The binder covers a stretch of strands and adjoining loops on a LytTR family transcriptional regulator DNA-binding domain-containing protein from Eubacteriales, a surface of mixed aromatic, polar and charged side chains. The binder is a nanobody, numbered sequentially along its chain rather than by an antibody scheme. All structures and outcomes here are computed predictions, untested by experiment.

Target sequence: MEKFAVKTKNKVYVVKFKDVVFFEKDLRKIIIHMKTGNIEFYGRFTELKPHLDERFLYCHRSYIINMDEIIVMGDGKIYVSSNDCIFFGRETYRKARKKFLRYLSKKFGKII

Starting binder, the first running best: QVQLQESGGGLVQPGGSLRLSCSASGSTYIPAIMGWYRQALGKQRELVANIIIFGLINYIDSVKGRFTISRDNAKNMVYLQMNSLKPEDTAVYFCNAQIETGRGAGRAEDYWGQGTQVTVSS

A model of the two together, with the target as the first chain:
């Protein structure tokens, strides 16, 4: 099943991959930006990554992006379905764009 | 410091039109996203329309065909032309801009105007 569990002080959340737009690292917390609302928990991306699948783009130490939720990518910016814009420096963006295009090609076969 | 200022709200009869304007000042970056949200009495603030720097536009279903969003990137302005107004469009309308920070990477920060009242009454 394409989901994972996150334990906080008071709650345990079951998070479906399709509901995640992106993960953000903020100091010692991970913020899960979801279509249904955000979840925060203490943790590291190194602990999170083994639970994720190939839809997730690892492009920056502070961001993991669900490539199925990217609307448009251009000019160093990634626009996602949560009405957020995430921007990167030139080299990080170039690598992210290359991974995203490869993902799309694998998923759709052709990019029109 | 970034400031957003709306104008163009008011009282109008059903079927009428209003044009909202918003300026974003105090930023060295052109906003990545500009948009309009509205909040009716007793309800949560909801997206109405947004437009990204490349011109891609999104509207909520209830305003499609009646509202038109546009932006002027040189002036950091966003506009909302509201036609065929209905009583259910009555709300405070807030301008929103998402602007990248001076850091080398990050999430664009949200900025909000103070809001402008739109009242549609018979």
């Amino acid at each position: 099943m394409e989901k994972f569990a996150v334990k906080t002080k008071n709650k345990v959340y079951v998070v479906k991959f399709k509901d995640v737009v992106f993960f953000e690292k903020d100091l010692r917390k991970i913020i899960i930006h979801m279509k249904t609302g955000n979840i925060e928990f203490y943790g590291r991306f190194t602990e999170l990554k083994p639970h994720l699948d190939e839809r997730f783009l690892y492009c920056h130490r502070s961001y993991i992006i669900n490539m199925d939720e990217i609307i448009v990518m251009g000019d160093g910016k990634i626009y996602v379905s949560s009405n957020d814009c995430i921007f990167f420096g030139r080299e990080t963006y170039r690598k992210a764009r290359k991974k995203f295009l490869r993902y799309l090609s694998k998923k759709f076969g052709k990019i029109i | 410091q970034v400031q957003l200022q709306e104008s163009g709200g008011g009282l109008v009869q059903p079927g009428g039109s209003l044009r909202l304007s918003c300026s974003a000042s105090g930023s060295t970056y052109i906003p990545a996203i500009m948009g309009w949200y509205r909040q009716a009495l007793g309800k949560q603030r909801e997206l109405v329309a947004n437009i990204i720097i490349f011109g891609l536009i999104n509207y909520i279903d209830s305003v499609k065909g009646r509202f038109t969003i546009s932006r002027d990137n040189a002036k950091n302005m966003v506009y909302l032309q509201m036609n065929s107004l209905k009583p259910e469009d009555t709300a405070v309308y807030f301008c929103n801009a998402q602007i990248e920070t001076g850091r080398g990477a990050g999430r664009a920060e949200d900025y909000w105007g103070q809001g402008t009242q739109v009242t549609v009454s018979s």

Would the variant with binder isoleucine 52 to tryptophan and glutamine 98 to isoleucine be preferred over the running best?

Result: No, the running best is predicted to bind better. In CDR2, Trp52 keeps contact with target Tyr79 and reaches Ile71. In CDR3, Ile98 cannot make glutamine's hydrogen bonds to the target backbone at Asn83 and Cys85. Either mutation could be responsible.

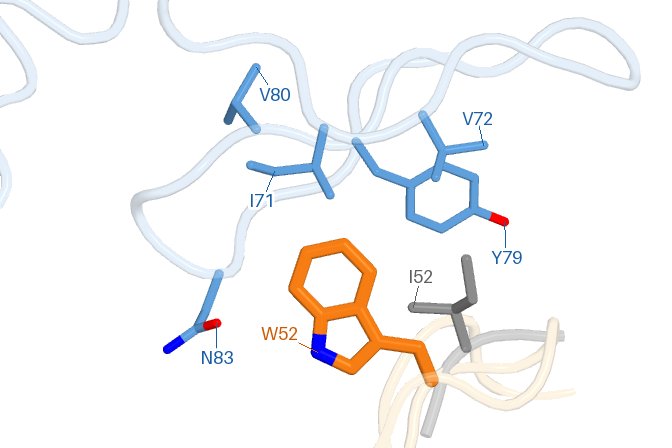
Isoleucine 52 to tryptophan near target Ile71 and Tyr79, with the old side chain gray, the new one orange and target residues blue. In every panel, a dashed line is a polar contact in that particular model; a bond that most other predictions lack is treated as absent in the text.

Can you tell whether binder alanine 108 to lysine compromises binding?

Result: Yes, predicted binding is severely compromised. Ala108, in CDR3, lies against target Cys85 and pairs with it backbone to backbone. With lysine, no reliable bound arrangement emerges, suggesting that a long, charged side chain suits this close approach poorly.

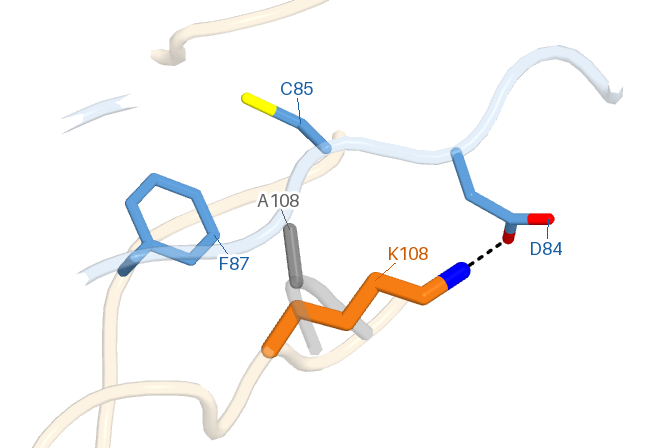
Alanine 108 to lysine beside target Asp84, Cys85 and Phe87.

Does binder glycine 106 to alanine compromise recognition of the target?

Result: Yes, predicted recognition suffers greatly. This CDR3 position keeps its backbone hydrogen bond with target Phe87, but the one between binder Gly104 and target Gly89 disappears. The loop may need glycine's tiny size or conformational freedom here.

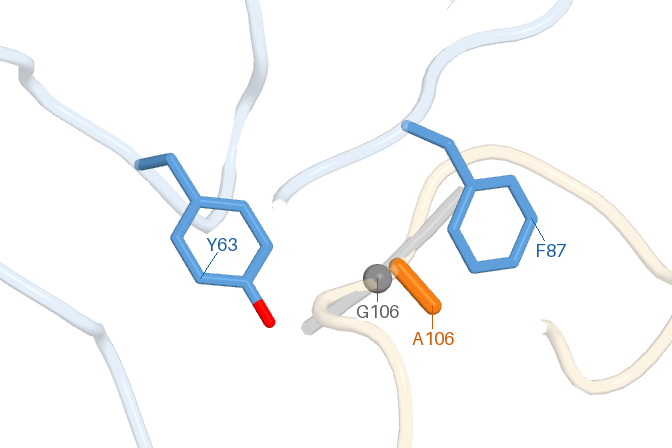
Glycine 106 to alanine beside target Tyr63 and Phe87.

Assuming the variant with binder alanine 105 to asparagine were built, would it beat the running best?

Result: Probably not; it is expected to fall short. Like alanine, Asn105 in CDR3 rests against target His60 and Phe88, and it adds a hydrogen bond to the backbone of Gly89. The contacts do not explain the decline, though a small nonpolar group may suit these rings better.

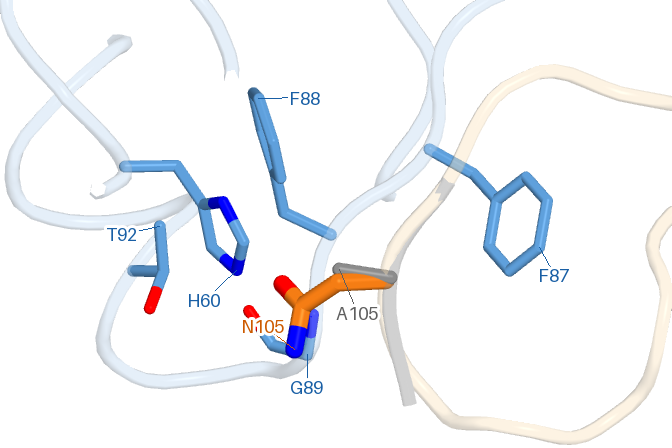
Alanine 105 to asparagine near target His60, Phe88 and Gly89.

Would the variant with binder isoleucine 33 to tyrosine and glycine 104 to serine be preferred?

Result: No, the running best has stronger predicted binding. In CDR1, Tyr33 trades isoleucine's contacts with target Tyr79 and Cys85 for contact and a hydrogen bond with Asn83. Ser104 preserves the backbone bond to target Gly89. Lost nonpolar contact is a plausible cause, but neither mutation is isolated.

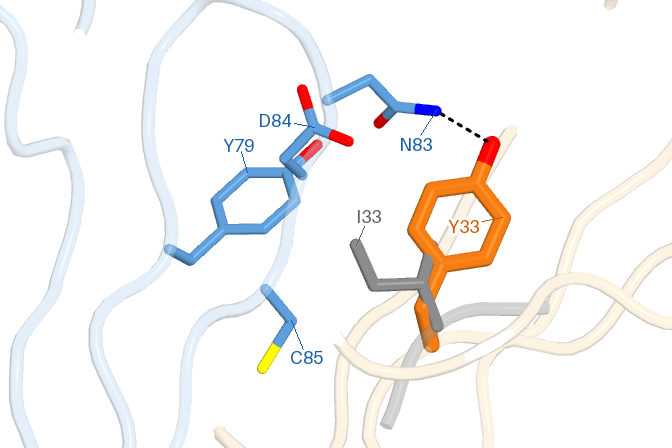
Isoleucine 33 to tyrosine near target Tyr79, Asn83 and Cys85.

Can you tell whether binder glutamate 100 to arginine with glycine 102 to serine compromises binding?

Result: No, predicted binding is about level, and the running best stays. Arg100 in CDR3 forfeits the salt bridge to target Lys77 but still touches Phe87. Position 102 has no lasting target contact either way. New contacts, including binder Phe54 with target Lys77, may offset the losses.

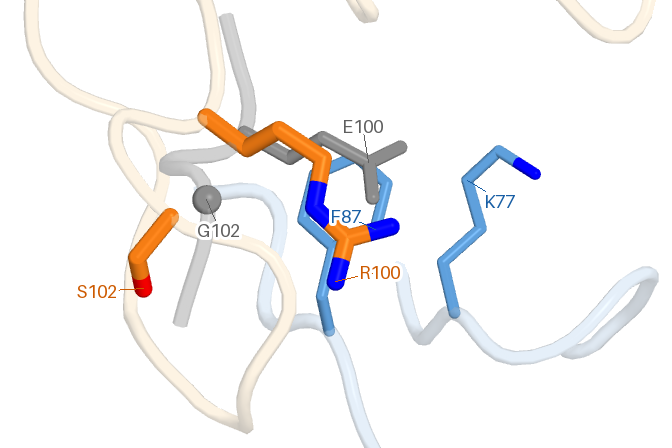
Glutamate 100 to arginine and glycine 102 to serine, with target Lys77 and Phe87.

Does binder alanine 32 to glycine compromise recognition?

Result: Yes, recognition is predicted to weaken. Ala32 in CDR1 nestles among target Lys77, Tyr79 and Cys85, whereas glycine only grazes Tyr79. The methyl group apparently fills a small space usefully.

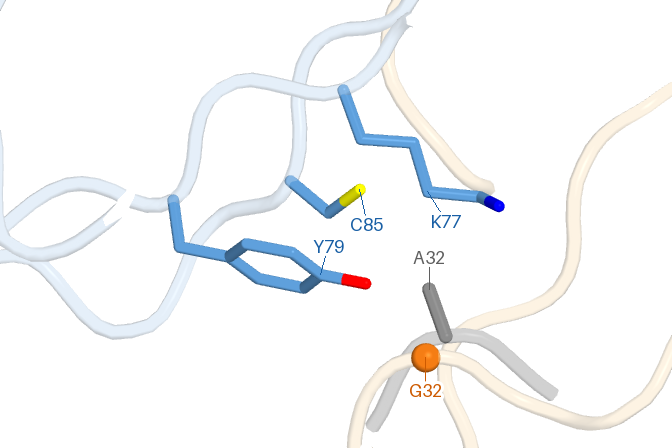
Alanine 32 to glycine among target Lys77, Tyr79 and Cys85.

If built, would the variant with binder glycine 104 to histidine and glycine 106 to histidine beat the running best?

Result: Probably not; it is expected to fall far short. The glycines form backbone hydrogen bonds with target Gly89 and Phe87, respectively, and the variant has no dependable placement. Since even alanine is harmful at 106, that histidine is the likelier cause.

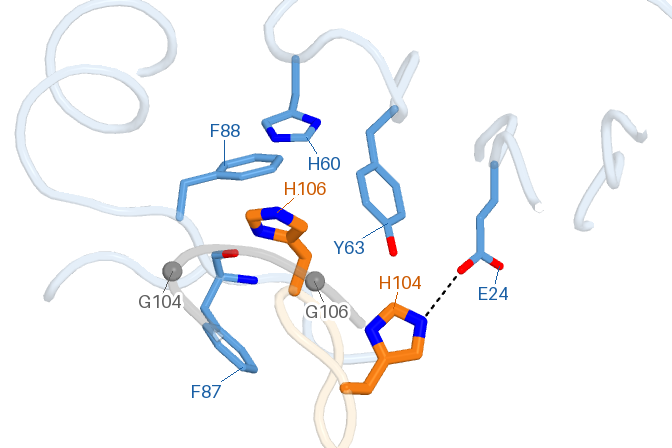
Glycines 104 and 106 to histidine near target His60, Tyr63, Phe87 and Phe88.

Would the variant with binder isoleucine 33 to leucine and glutamine 98 to leucine be preferred?

Result: No, the running best is predicted to bind far better. Leu33 retains target Tyr79 but loses Cys85. Leu98 replaces glutamine's hydrogen bonds with contact against target Asp84, an unpromising partner for a hydrocarbon. Their separate costs are unknown.

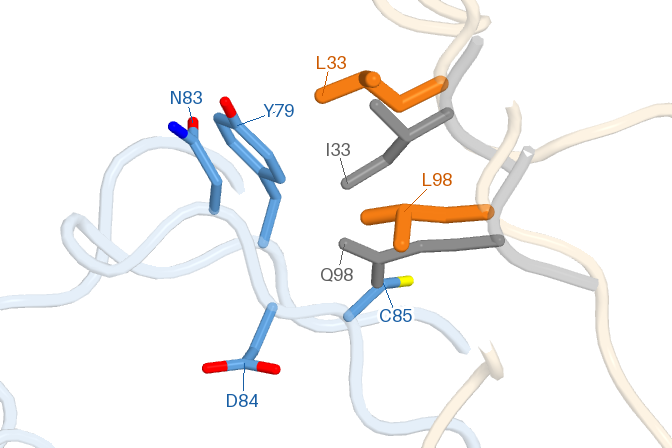
Glutamine 98 and isoleucine 33 to leucine near target Tyr79, Asn83, Asp84 and Cys85.

Can you tell whether binder alanine 32 to phenylalanine with leucine 56 to phenylalanine compromises binding?

Result: Yes, modelled binding is compromised. Phe32 gains target Phe87 but loses Tyr79. In CDR2, where leucine only brushes target Ile71, Phe56 meets Ile71, Val72 and Tyr79. However, binder Glu100 loses its salt bridge and binder Ala108 its side-chain contact with target Cys85, so the added bulk may displace neighbors.

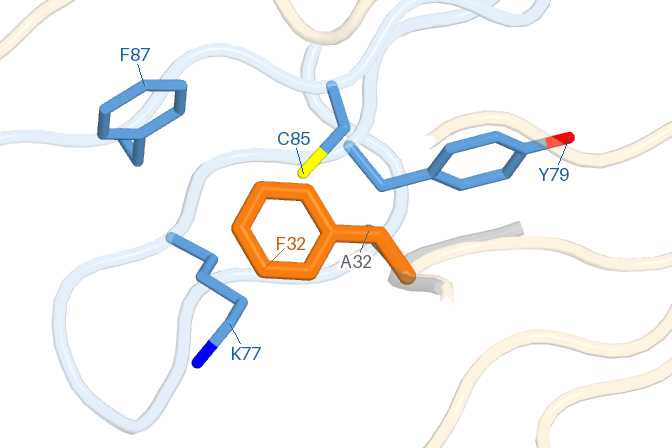
Alanine 32 to phenylalanine among target Lys77, Tyr79, Cys85 and Phe87.

Does binder alanine 105 to proline compromise recognition?

Result: Yes, predicted recognition declines. Proline still touches target His60 and Phe88, but the backbone bond between binder Gly104 and target Gly89 is lost. Like asparagine, it may fit this spot less comfortably than the smaller alanine.

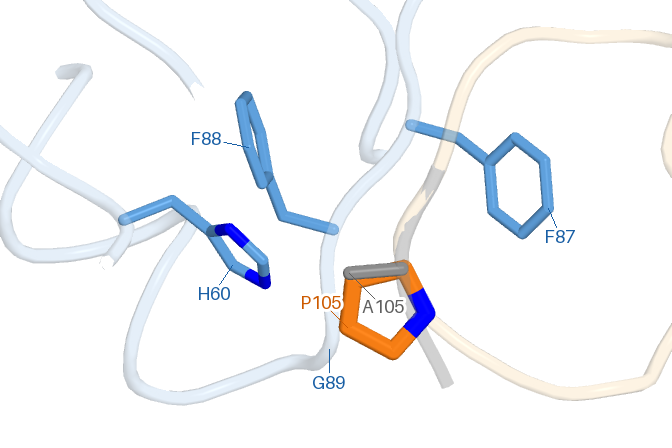
Alanine 105 to proline near target His60, Phe88 and Gly89.

If built, would the variant with binder phenylalanine 54 to tyrosine beat the running best?

Result: Most likely, yes; it is predicted to bind better and becomes the running best. Phe54 in CDR2 lies against target Val72, Gly74, Asp75 and Tyr79. Tyrosine keeps the Val72 and Tyr79 contacts and hydrogen-bonds to Asp75. Its hydroxyl probably gives that acidic residue a partner while the ring stays in place.

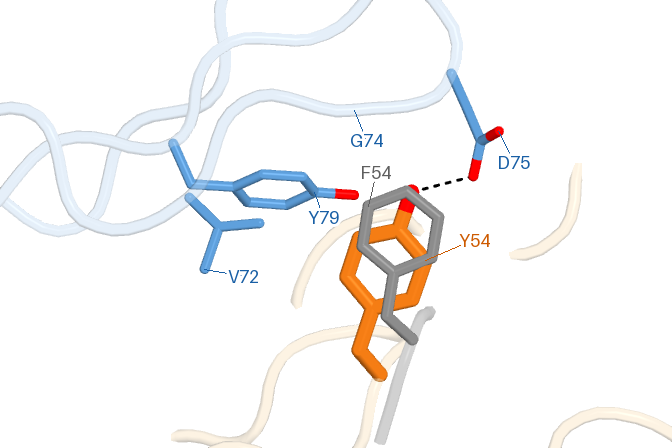
Phenylalanine 54 to tyrosine near target Val72, Gly74, Asp75 and Tyr79.

Would the variant with binder tyrosine 54 to threonine and arginine 107 to glycine be preferred?

Result: No, the running best is predicted to bind far better. Threonine removes the ring at 54. Glycine removes a CDR3 side chain that touches target Phe22 and forms salt bridges with Glu24 and Asp84. No convincing complex emerges, and either loss could matter.

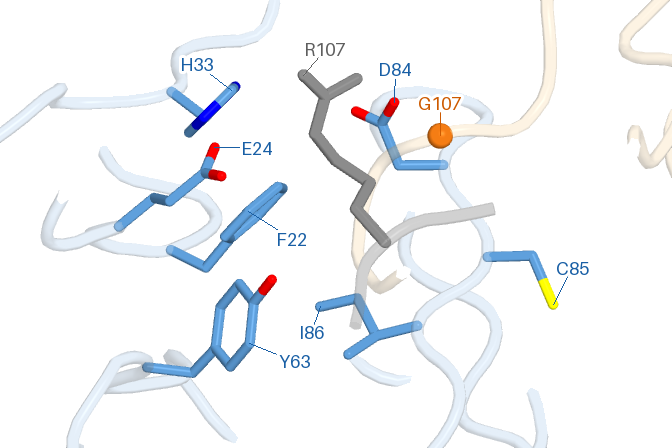
Arginine 107 to glycine near target Phe22, Glu24, Tyr63 and Asp84.

Can you tell whether binder glutamine 98 to asparagine compromises binding?

Result: No, predicted binding is essentially intact, and the running best stays. The shorter amide gives up hydrogen bonds to the target backbone and only skims Asn83, Asp84 and Cys85. Those bonds therefore seem dispensable, and their loss alone probably does not explain the earlier isoleucine and leucine variants.

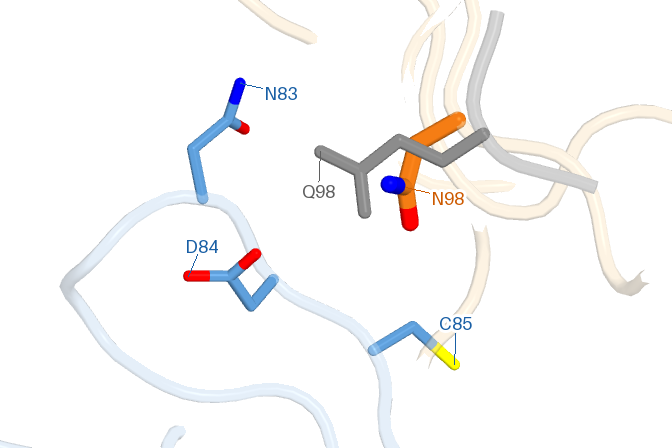
Glutamine 98 to asparagine beside target Asn83, Asp84 and Cys85.

Does binder tyrosine 54 to histidine with alanine 105 to leucine compromise recognition?

Result: Yes, predicted recognition drops sharply, leaving no trustworthy arrangement. Histidine may be too short to span target Val72, Tyr79 and Asp75 as tyrosine does, while leucine may crowd target His60 and Phe88. The effects cannot be separated.

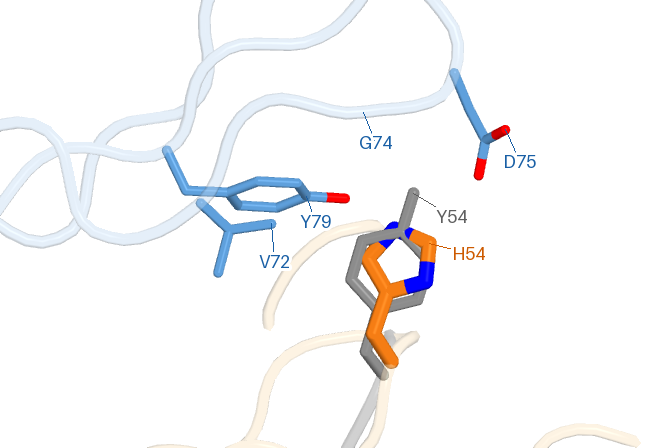
Tyrosine 54 to histidine near target Val72, Asp75 and Tyr79.

If built, would the variant with binder glycine 104 to methionine and alanine 108 to threonine beat the running best?

Result: Most likely, yes; predicted binding improves, and both mutations join the running best. Met104 keeps the backbone bond with target Gly89. Thr108 preserves alanine's contacts with target Cys85 and adds a hydrogen bond to its backbone. A compact hydroxyl side chain may fit where lysine does not, but neither mutation can be credited alone.

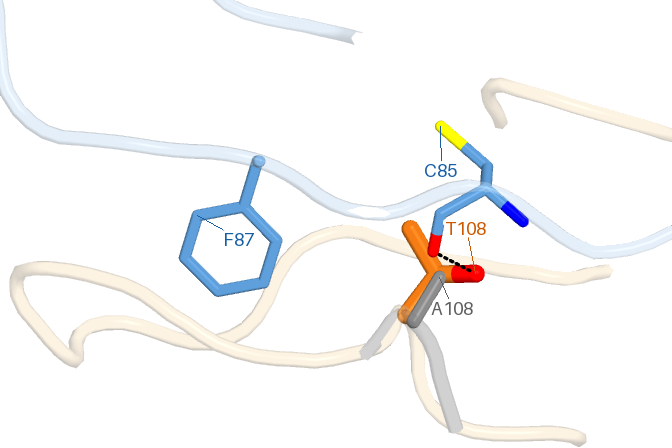
Alanine 108 to threonine beside target Cys85 and Phe87.

Would the variant with binder arginine 107 to serine be preferred?

Result: No, the running best is predicted to bind far better. Serine keeps the backbone hydrogen bond to target Tyr63 but loses the salt bridges with Glu24 and Asp84 and the side-chain contacts with Phe22 and Tyr63. Arginine's reach and positive charge appear central, consistent with the earlier glycine variant.

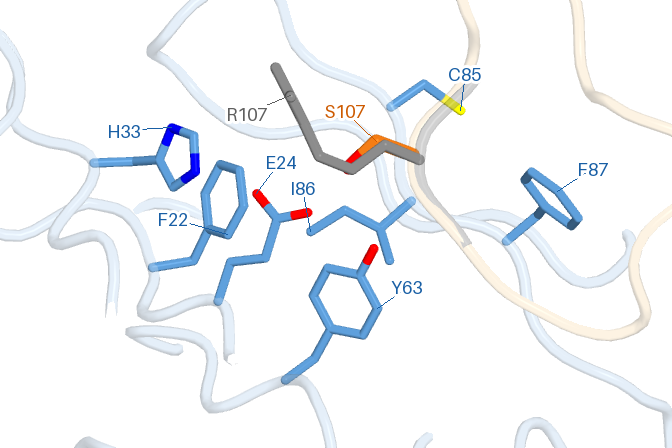
Arginine 107 to serine near target Phe22, Glu24 and Tyr63.

The best design overall carries phenylalanine 54 to tyrosine, glycine 104 to methionine and alanine 108 to threonine. It is predicted to bind far better than the starting nanobody, with a confidently modelled interface.

Final binder: QVQLQESGGGLVQPGGSLRLSCSASGSTYIPAIMGWYRQALGKQRELVANIIIYGLINYIDSVKGRFTISRDNAKNMVYLQMNSLKPEDTAVYFCNAQIETGRMAGRTEDYWGQGTQVTVSS

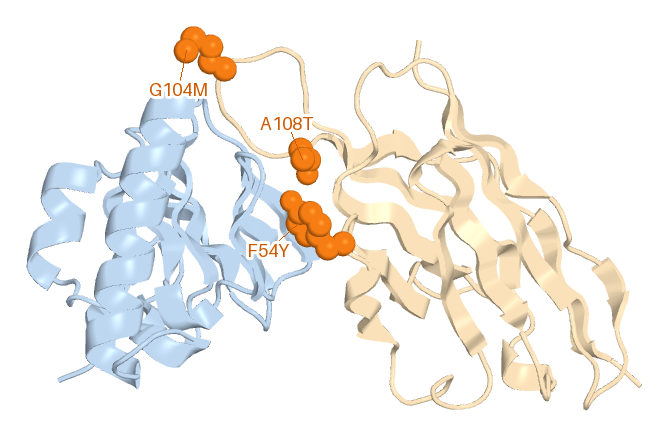
The final complex, with the target pale blue, the binder pale orange and side chains that differ from the start as orange spheres.

For this target, the predictions favor a CDR3 whose backbone at 104, 106 and 108 pairs with target Gly89, Phe87 and Cys85. Along it, they favor alanine at 105, glycine at 106, arginine at 107 for the acidic and aromatic patch, and compact threonine at 108, tested only alongside methionine at 104. Around target Tyr79, they favor alanine at binder position 32 and tyrosine at 54, whose hydroxyl can reach target Asp75. Binder isoleucines 33 and 52 are reasonable to keep, although neither is tested alone. Either amide serves at 98, and the salt bridge from 100 seems negotiable.

The predictions argue against enlarging binder positions 105 or 106, placing lysine at 108, shortening 107 or removing the methyl at 32. Variants with bulky rings in CDR1 or hydrocarbons at 98 also fare worse, though always alongside another mutation.